Side-chain replacements in a nanobody against a HicB-like antitoxin

The target is a bacterial HicB-like antitoxin of toxin-antitoxin system domain-containing protein.

Target sequence, possibly a single domain: MNYKAVIHPEPDGGFWGEIPALAGCYSQGETVEELMVNLREAATGYLEVLRAEGRTPDPEVQILELAV

Starting nanobody, numbered sequentially rather than by an antibody scheme: QVQLVESGGGVVQTGDSLMLSCTVSGHIGYIIGMGWFRQTPRKQREFVAAIYVGSGRTIYGNSVKGRFTVSRDNAKNMVYLRMNSLKPEDTAVYFCAVSALEPTSSGGPGVEFYWGQGTQVTVSS

The two are predicted to dock like this:
Amino acid sequence: MNYKAVIHPEPDGGFWGEIPALAGCYSQGETVEELMVNLREAATGYLEVLRAEGRTPDPEVQILELAV
Amino acid sequence: QVQLVESGGGVVQTGDSLMLSCTVSGHIGYIIGMGWFRQTPRKQREFVAAIYVGSGRTIYGNSVKGRFTVSRDNAKNMVYLRMNSLKPEDTAVYFCAVSALEPTSSGGPGVEFYWGQGTQVTVSS
Repeated sequence: MNYKAVIHPEPDGGFWGEIPALAGCYSQGETVEELMVNLREAATGYLEVLRAEGRTPDPEVQILELAV
Repeated sequence: QVQLVESGGGVVQTGDSLMLSCTVSGHIGYIIGMGWFRQTPRKQREFVAAIYVGSGRTIYGNSVKGRFTVSRDNAKNMVYLRMNSLKPEDTAVYFCAVSALEPTSSGGPGVEFYWGQGTQVTVSS
């Protein structure tokens, strides 16, 4: 299953990120590529906890563009 | 219900240390992770640090790496932020955040996210 990630540049360089469908799933990286690897690892662990506790993940979020 | 209350904020000098704590109270389910964010008068929320309960993995924002340490007390559902070598730029309201499984039976809603009231940290030059 694919999840959408939100990437935030940090003022001092690097990035932190989150997965909106997985509340509290965060990571950090010096590059976007590194952050994506770290987010995949964090998400994998997150989903393993849900499965071990007999829970299903929340549905994938939608991201829409709104013209202004 | 579940409440998160931060404590340990205050006014300190450049170079000082502080320790923030966050007490989780109420009927909370299995905690997945705990973390800290901060917000300044400039209104931009900034990720500070997080710790995952299962793996013990910690994550830090670049502006605090090497100076701040996030930790938790497994027995007491508490998360801490040790802040060393504080700078005026660290001045902010600090919020703890917790993600946890909803305490209902299996097949119920998934994960709950909780946010604290905030504690002010002010670092004077």

All structures and outcomes are computed rather than measured, so every statement about binding is a prediction drawn from a modelled interface.

Trial 1. Y30R+G54F+G110D outperforms the starting design in silico and becomes the incumbent. In CDR1, Y30 rests against V49 on the target's helix, whereas R30 forms a salt bridge with the helix's E53. In CDR2, G54 has no stable contact, but F54 covers target G45, Y46 and V49, where the missing side chain of G45 plausibly leaves room for a ring. In CDR3, G110 only grazes the target, while D110 pairs with target R55 and hydrogen-bonds to the side chain and backbone of T56. Each replacement adds plausible chemistry, and their shares of the gain cannot be separated.

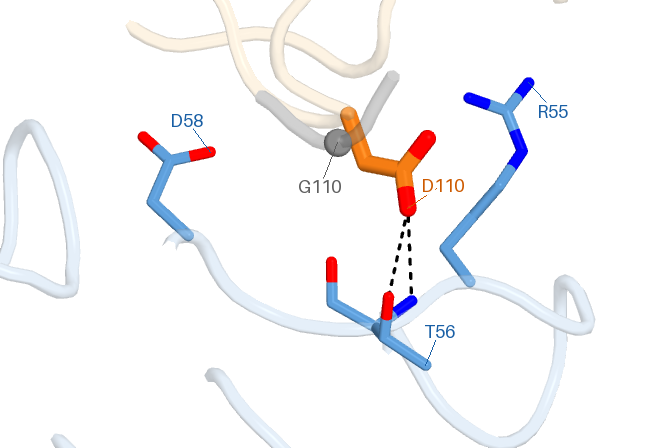
G110D beside target R55, T56 and D58, with the old side chain in gray, the new one in orange and target residues in blue. Here and below, any dashes link polar atoms that lie close in one sampled model; the text follows the consensus of the predictions, so the two can differ.

Trial 2. With I32T+F54V+E102G, the modelled interaction gets much weaker. In the incumbent, CDR1 residue I32 lies against target Y46, F54 covers the adjoining helix surface, and the backbone of CDR3 residue E102 hydrogen-bonds to target R55. The variant has no reliable pose, so its contacts are unknown. Threonine and valine offer less nonpolar surface, and glycine may loosen CDR3, but any of these could be responsible.

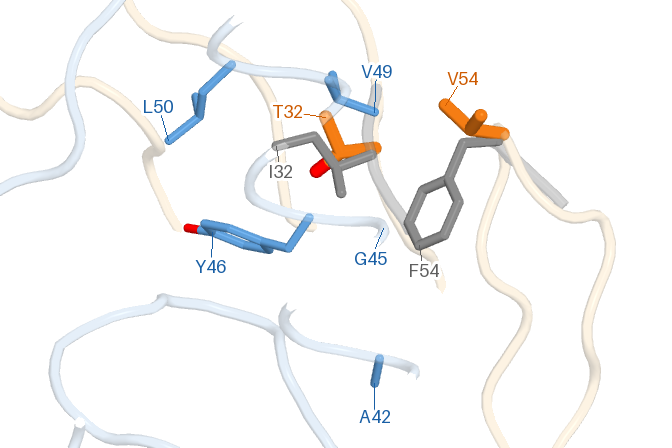
F54V and I32T with target A42, G45, Y46, V49 and L50.

Trial 3. Y52I underperforms the incumbent by a wide margin in silico. Y52, in CDR2, hydrogen-bonds to the backbone of target strand residue Y26 and leans on helix residue A42. The isoleucine variant cannot be placed with confidence. As this is a single replacement, the tyrosine evidently matters, probably because a short, branched side chain without a hydroxyl cannot link the strand and helix in the same way.

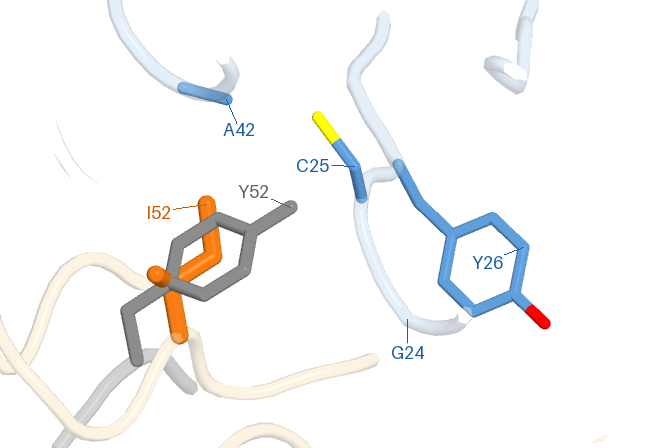
Y52I with target G24, C25, Y26 and A42.

Trial 4. D110Y makes the modelled interaction much weaker. It removes the carboxylate that pairs with target R55 and hydrogen-bonds to T56, and no dependable pose emerges. Loss of the charge may be the cause, or a bulky ring may not fit this part of CDR3.

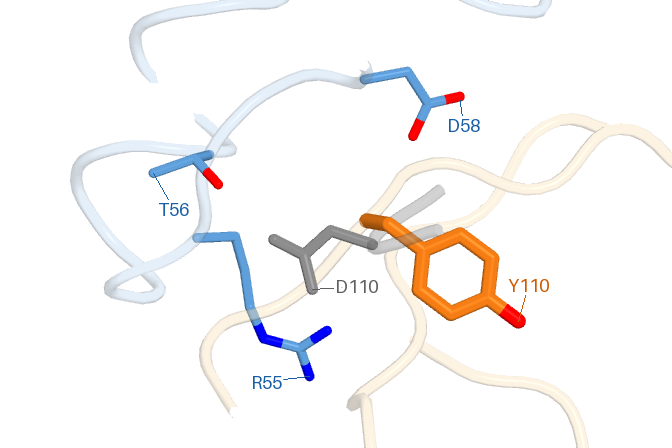
D110Y, laid onto the earlier design's pose, with target R55, T56 and D58.

Trial 5. F113A outperforms the incumbent in silico and is carried forward. The CDR3 phenylalanine sits against target A23, G24 and Y26, while alanine only brushes A23. Elsewhere, binder Y52 gains a hydrogen bond to the backbone of target G24 and binder T104 settles against R55, although D110 comes near the like-charged target D58. A gain from removing a contacting ring suggests that it was crowding the target's A23–G24 loop.

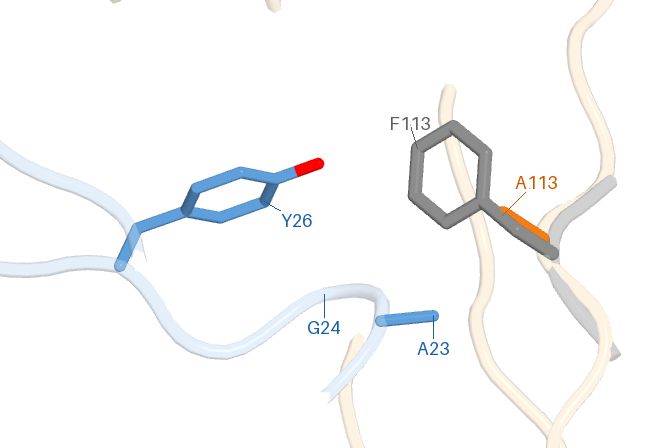
F113A with target A23, G24 and Y26.

Trial 6. For I59R+S99N, the modelled interaction is far weaker than the incumbent's. I59, in CDR2, lies across target strand residues S27 and Q28, and S99, in CDR3, lightly touches A23 and G24. The variant yields no trustworthy pose. Both new side chains are larger and may be hard to fit so near the target's backbone, but neither is tested alone.

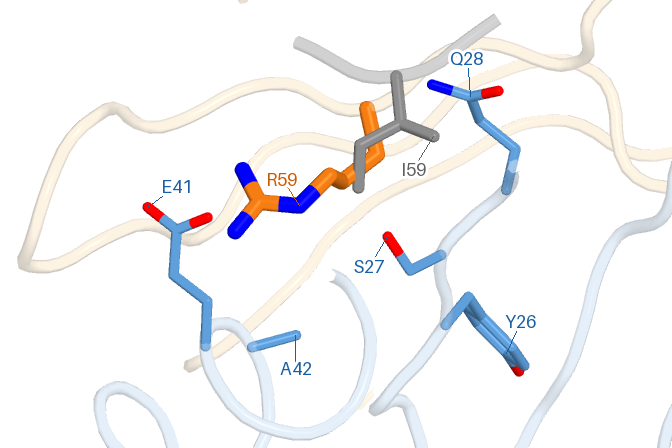
I59R with target Y26, S27, Q28, E41 and A42.

Trial 7. G33S+L101V strengthens the modelled interaction and becomes the incumbent. G33, in CDR1, has no lasting contact, whereas S33 hydrogen-bonds to the backbone of target G24. In CDR3, V101 keeps leucine's contacts with target L50 and E53 but no longer reaches R55. Binder S99 now hydrogen-bonds to the backbone of A23 and G24, and Y52 loses its G24 bond while gaining contact with target C25. Binder T104 leaves R55, and framework E46 is no longer near the like-charged target E10. Small hydroxyl side chains appear well suited to the exposed loop backbone, although the gain belongs to the pair of replacements.

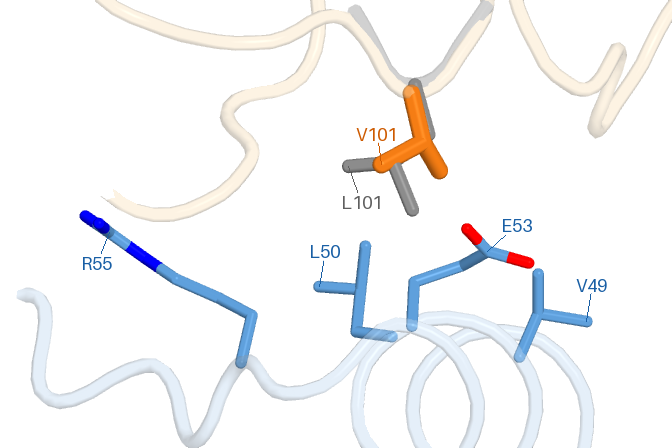
L101V with target V49, L50, E53 and R55.

Trial 8. I32V+R57S+V101L performs on a par with the incumbent in silico and is not adopted. V32 retains target Y46 but loses V49, as does binder R30. R57, in CDR2, is by now only in marginal contact with target N38 and E41, and serine makes no steady contact. L101 trades target L50 for R55. These positions seem to tolerate modest changes, unless opposing effects cancel.

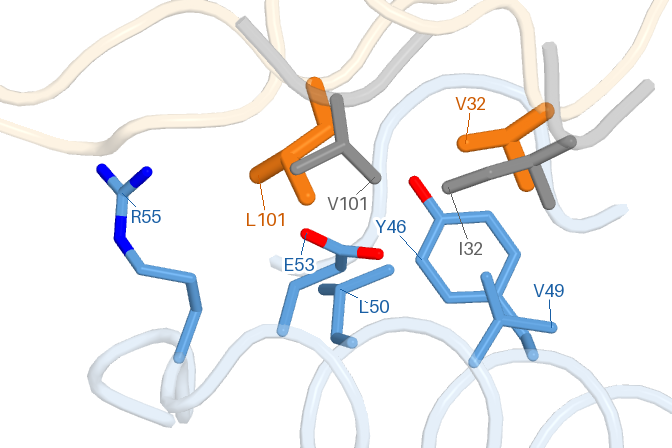
V101L and I32V with target Y46, V49, L50, E53 and R55.

Trial 9. Y52K+F54R+P109D underperforms severely in silico. The incumbent's Y52 contacts target C25, Y26 and A42, F54 covers the helix, and CDR3 residue P109 skims target E53, G54 and R55. With charges at all three positions, no confident placement is found. Losing Y52 is a likely contributor in light of trial 3, though this combination does not isolate it.

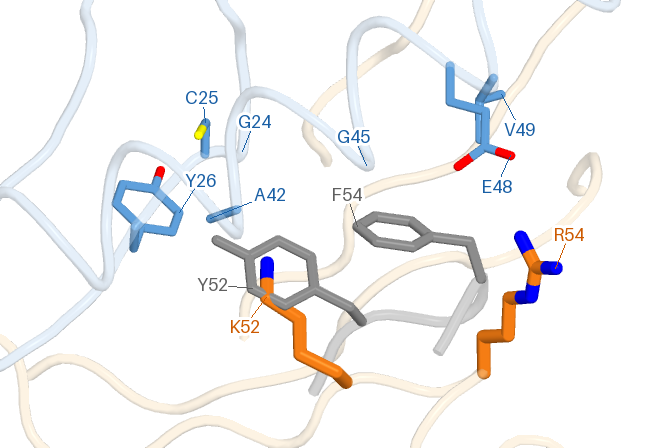
Y52K and F54R with target G24, C25, Y26, A42, G45, E48 and V49.

Trial 10. F54Y leaves the modelled interaction essentially unchanged, and the incumbent keeps F54. The tyrosine ring still lies over target G45 and V49, and a hydrogen bond to the backbone of A42 appears as the contact with Y46 disappears. The exchange seems to be roughly even.

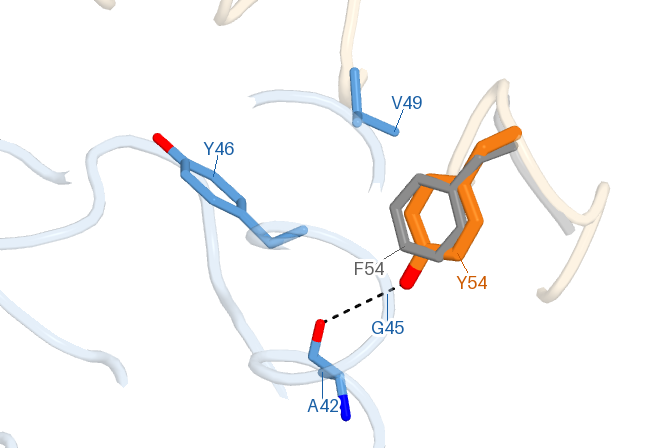
F54Y with target A42, G45, Y46 and V49.

Trial 11. The modelled interaction gets much weaker with S33N+D110Q. N33 keeps the hydrogen bond to the backbone of target G24 and presses against that residue. Q110 hydrogen-bonds to target R55, which D110 only grazes in this incumbent. However, binder S99 loses its bond to G24, Y52 loses target C25, and binder E46 again approaches target E10. The larger asparagine may displace its neighbours at the loop, but the lost charge at position 110 could also contribute.

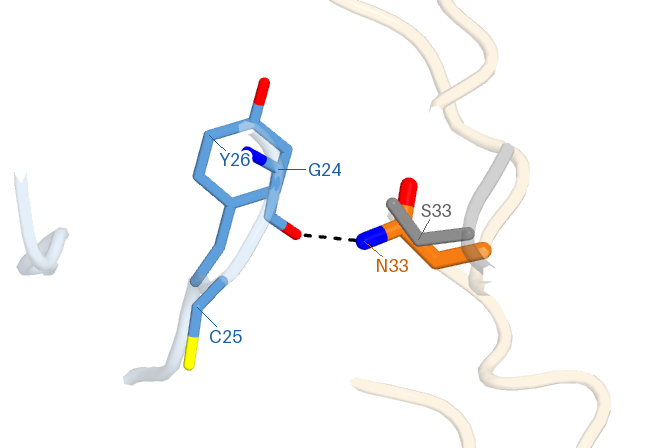
S33N with target G24, C25 and Y26.

Trial 12. R30H+I32L+F54I underperforms the incumbent in silico. H30 hydrogen-bonds to target E53 but gives up arginine's salt bridge and its contact with V49. L32 meets target Y46 and V49 just as isoleucine does. I54 scarcely reaches V49 and leaves G45 and Y46, and binder S99 loses its bond to target G24. A thinner hold on the helix is a reasonable explanation, with no single replacement identified as the cause.

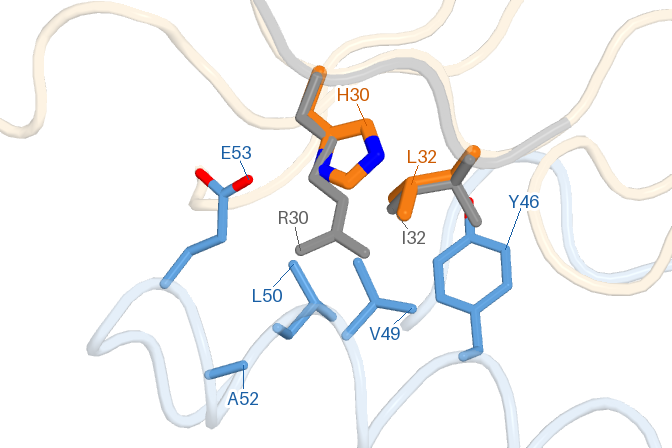
R30H and I32L with target Y46, V49, L50, A52 and E53.

Trial 13. F54R alone roughly matches the incumbent in silico and is not retained. Arginine keeps only target V49 from the patch that phenylalanine covers. Binder R30 also loses V49, Y52 loses target C25, and D110 sits near target D58. The contacts do not explain why these losses cost so little. An aromatic ring is evidently not required here, and F54R by itself does not account for trial 9.

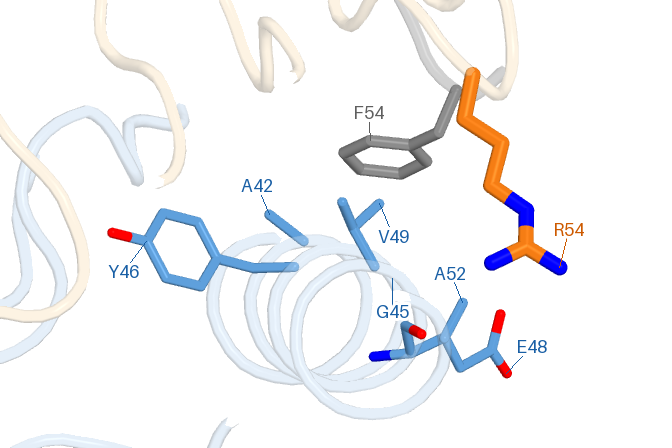
F54R with target A42, G45, Y46, E48, V49 and A52.

Trial 14. R57L+V111K weakens the modelled interaction. Leucine drops the faint contacts of R57 with target N38 and E41. In CDR3, V111 nestles against target Y46 and L50, and K111 keeps both while adding L22 and a salt bridge to D58. Binder S99 exchanges its bond to target G24 for one to Y46. The cost of bringing a charge into nonpolar surroundings may outweigh the salt bridge, though R57L cannot be excluded.

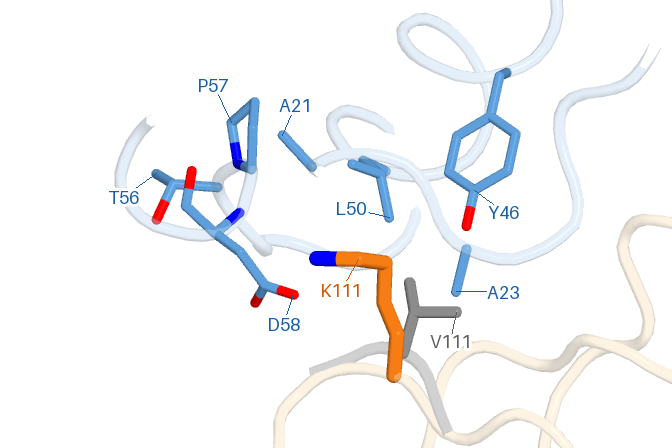
V111K with target A21, A23, Y46, L50, T56, P57 and D58.

Trial 15. F54R+A113D underperforms in silico. R54 again contacts only target V49, and D113 bears more firmly on target A23 than alanine does. Binder E46 gains contact with target P11, and the backbone of D110 bonds to target D58. Because F54R alone is neutral, the decline points to A113D, at least in this pairing. A carboxylate beside a nonpolar side chain probably sheds water without gaining a partner.

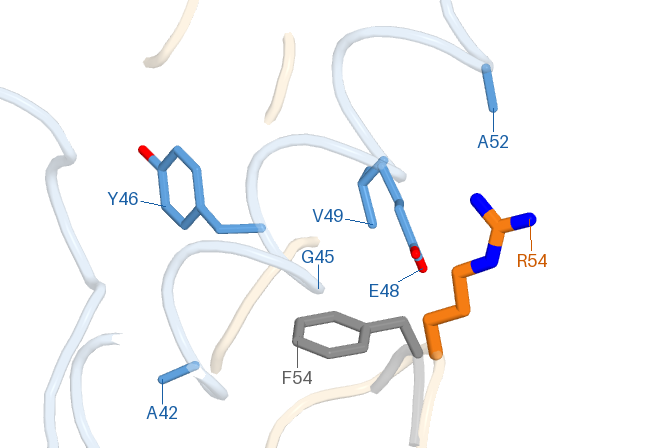
F54R with target A42, G45, Y46, E48, V49 and A52.

Trial 16. With G29S+S33G+F54R, the modelled interaction gets far weaker. CDR1 position 29 has no stable contact as glycine or serine, and R54 retains only target V49. G33 loses the hydrogen bond to target G24, binder S99 loses its bonds to A23 and G24, and Y52 loses C25. Since F54R is tolerated alone, the loss of hydrogen bonding at the target loop is the likeliest cause, although G29S might also alter the shape of CDR1.

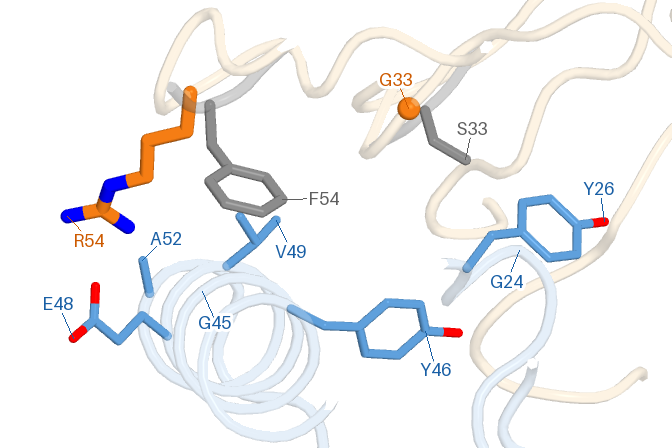
F54R and S33G with target G24, Y26, G45, Y46, E48, V49 and A52.

The best design overall is the incumbent from trial 7, which carries Y30R+G33S+G54F+L101V+G110D+F113A. It far outperforms the starting design in silico, and its interface is predicted with confidence.

Final sequence: QVQLVESGGGVVQTGDSLMLSCTVSGHIGRIISMGWFRQTPRKQREFVAAIYVFSGRTIYGNSVKGRFTVSRDNAKNMVYLRMNSLKPEDTAVYFCAVSAVEPTSSGGPDVEAYWGQGTQVTVSS

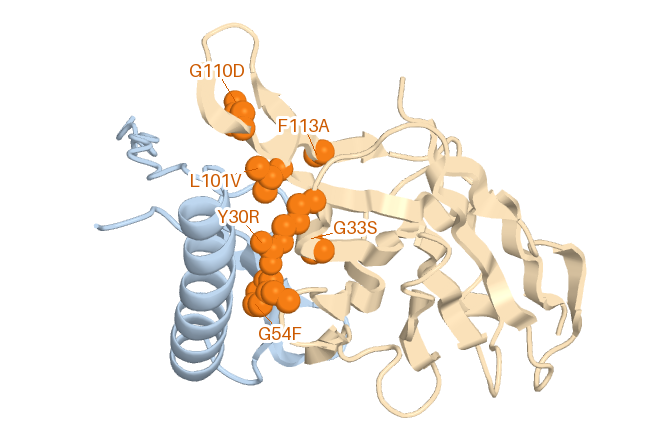
The whole final complex, with the target in pale blue, the binder in pale orange and side chains that differ from the start as orange spheres.

Along the target's A23–Y26 segment, the predictions favor small side chains that can hydrogen-bond to backbone, namely serine at binder positions 33 and 99, together with tyrosine at 52 and alanine at 113. On the target's helix, they favor nonpolar contact with Y46, V49 and L50 from binder I32, V101 and V111, and an arginine at 30 to pair with E53. Binder position 54 accepts phenylalanine, tyrosine or arginine, while valine and isoleucine appear there only in combinations that underperform.

The rest of the predicted interface is inherited from the start. Framework F37 and F47 meet target W16 and Y26, binder A50 and I59 lie along Y26–Q28, and framework N62 and K65 form polar contacts that include target Q28 and E30. Of these binder positions, only 59 is varied, so their importance is inferred largely from the structure.

The predictions argue most directly against isoleucine at binder position 52, phenylalanine or aspartate at 113, and tyrosine at 110, where aspartate remains the best-supported choice despite little contact in the final model. Combined replacements also suggest avoiding larger side chains at 33 and 99, a return to glycine at 33, and positive charge at 59 or 111.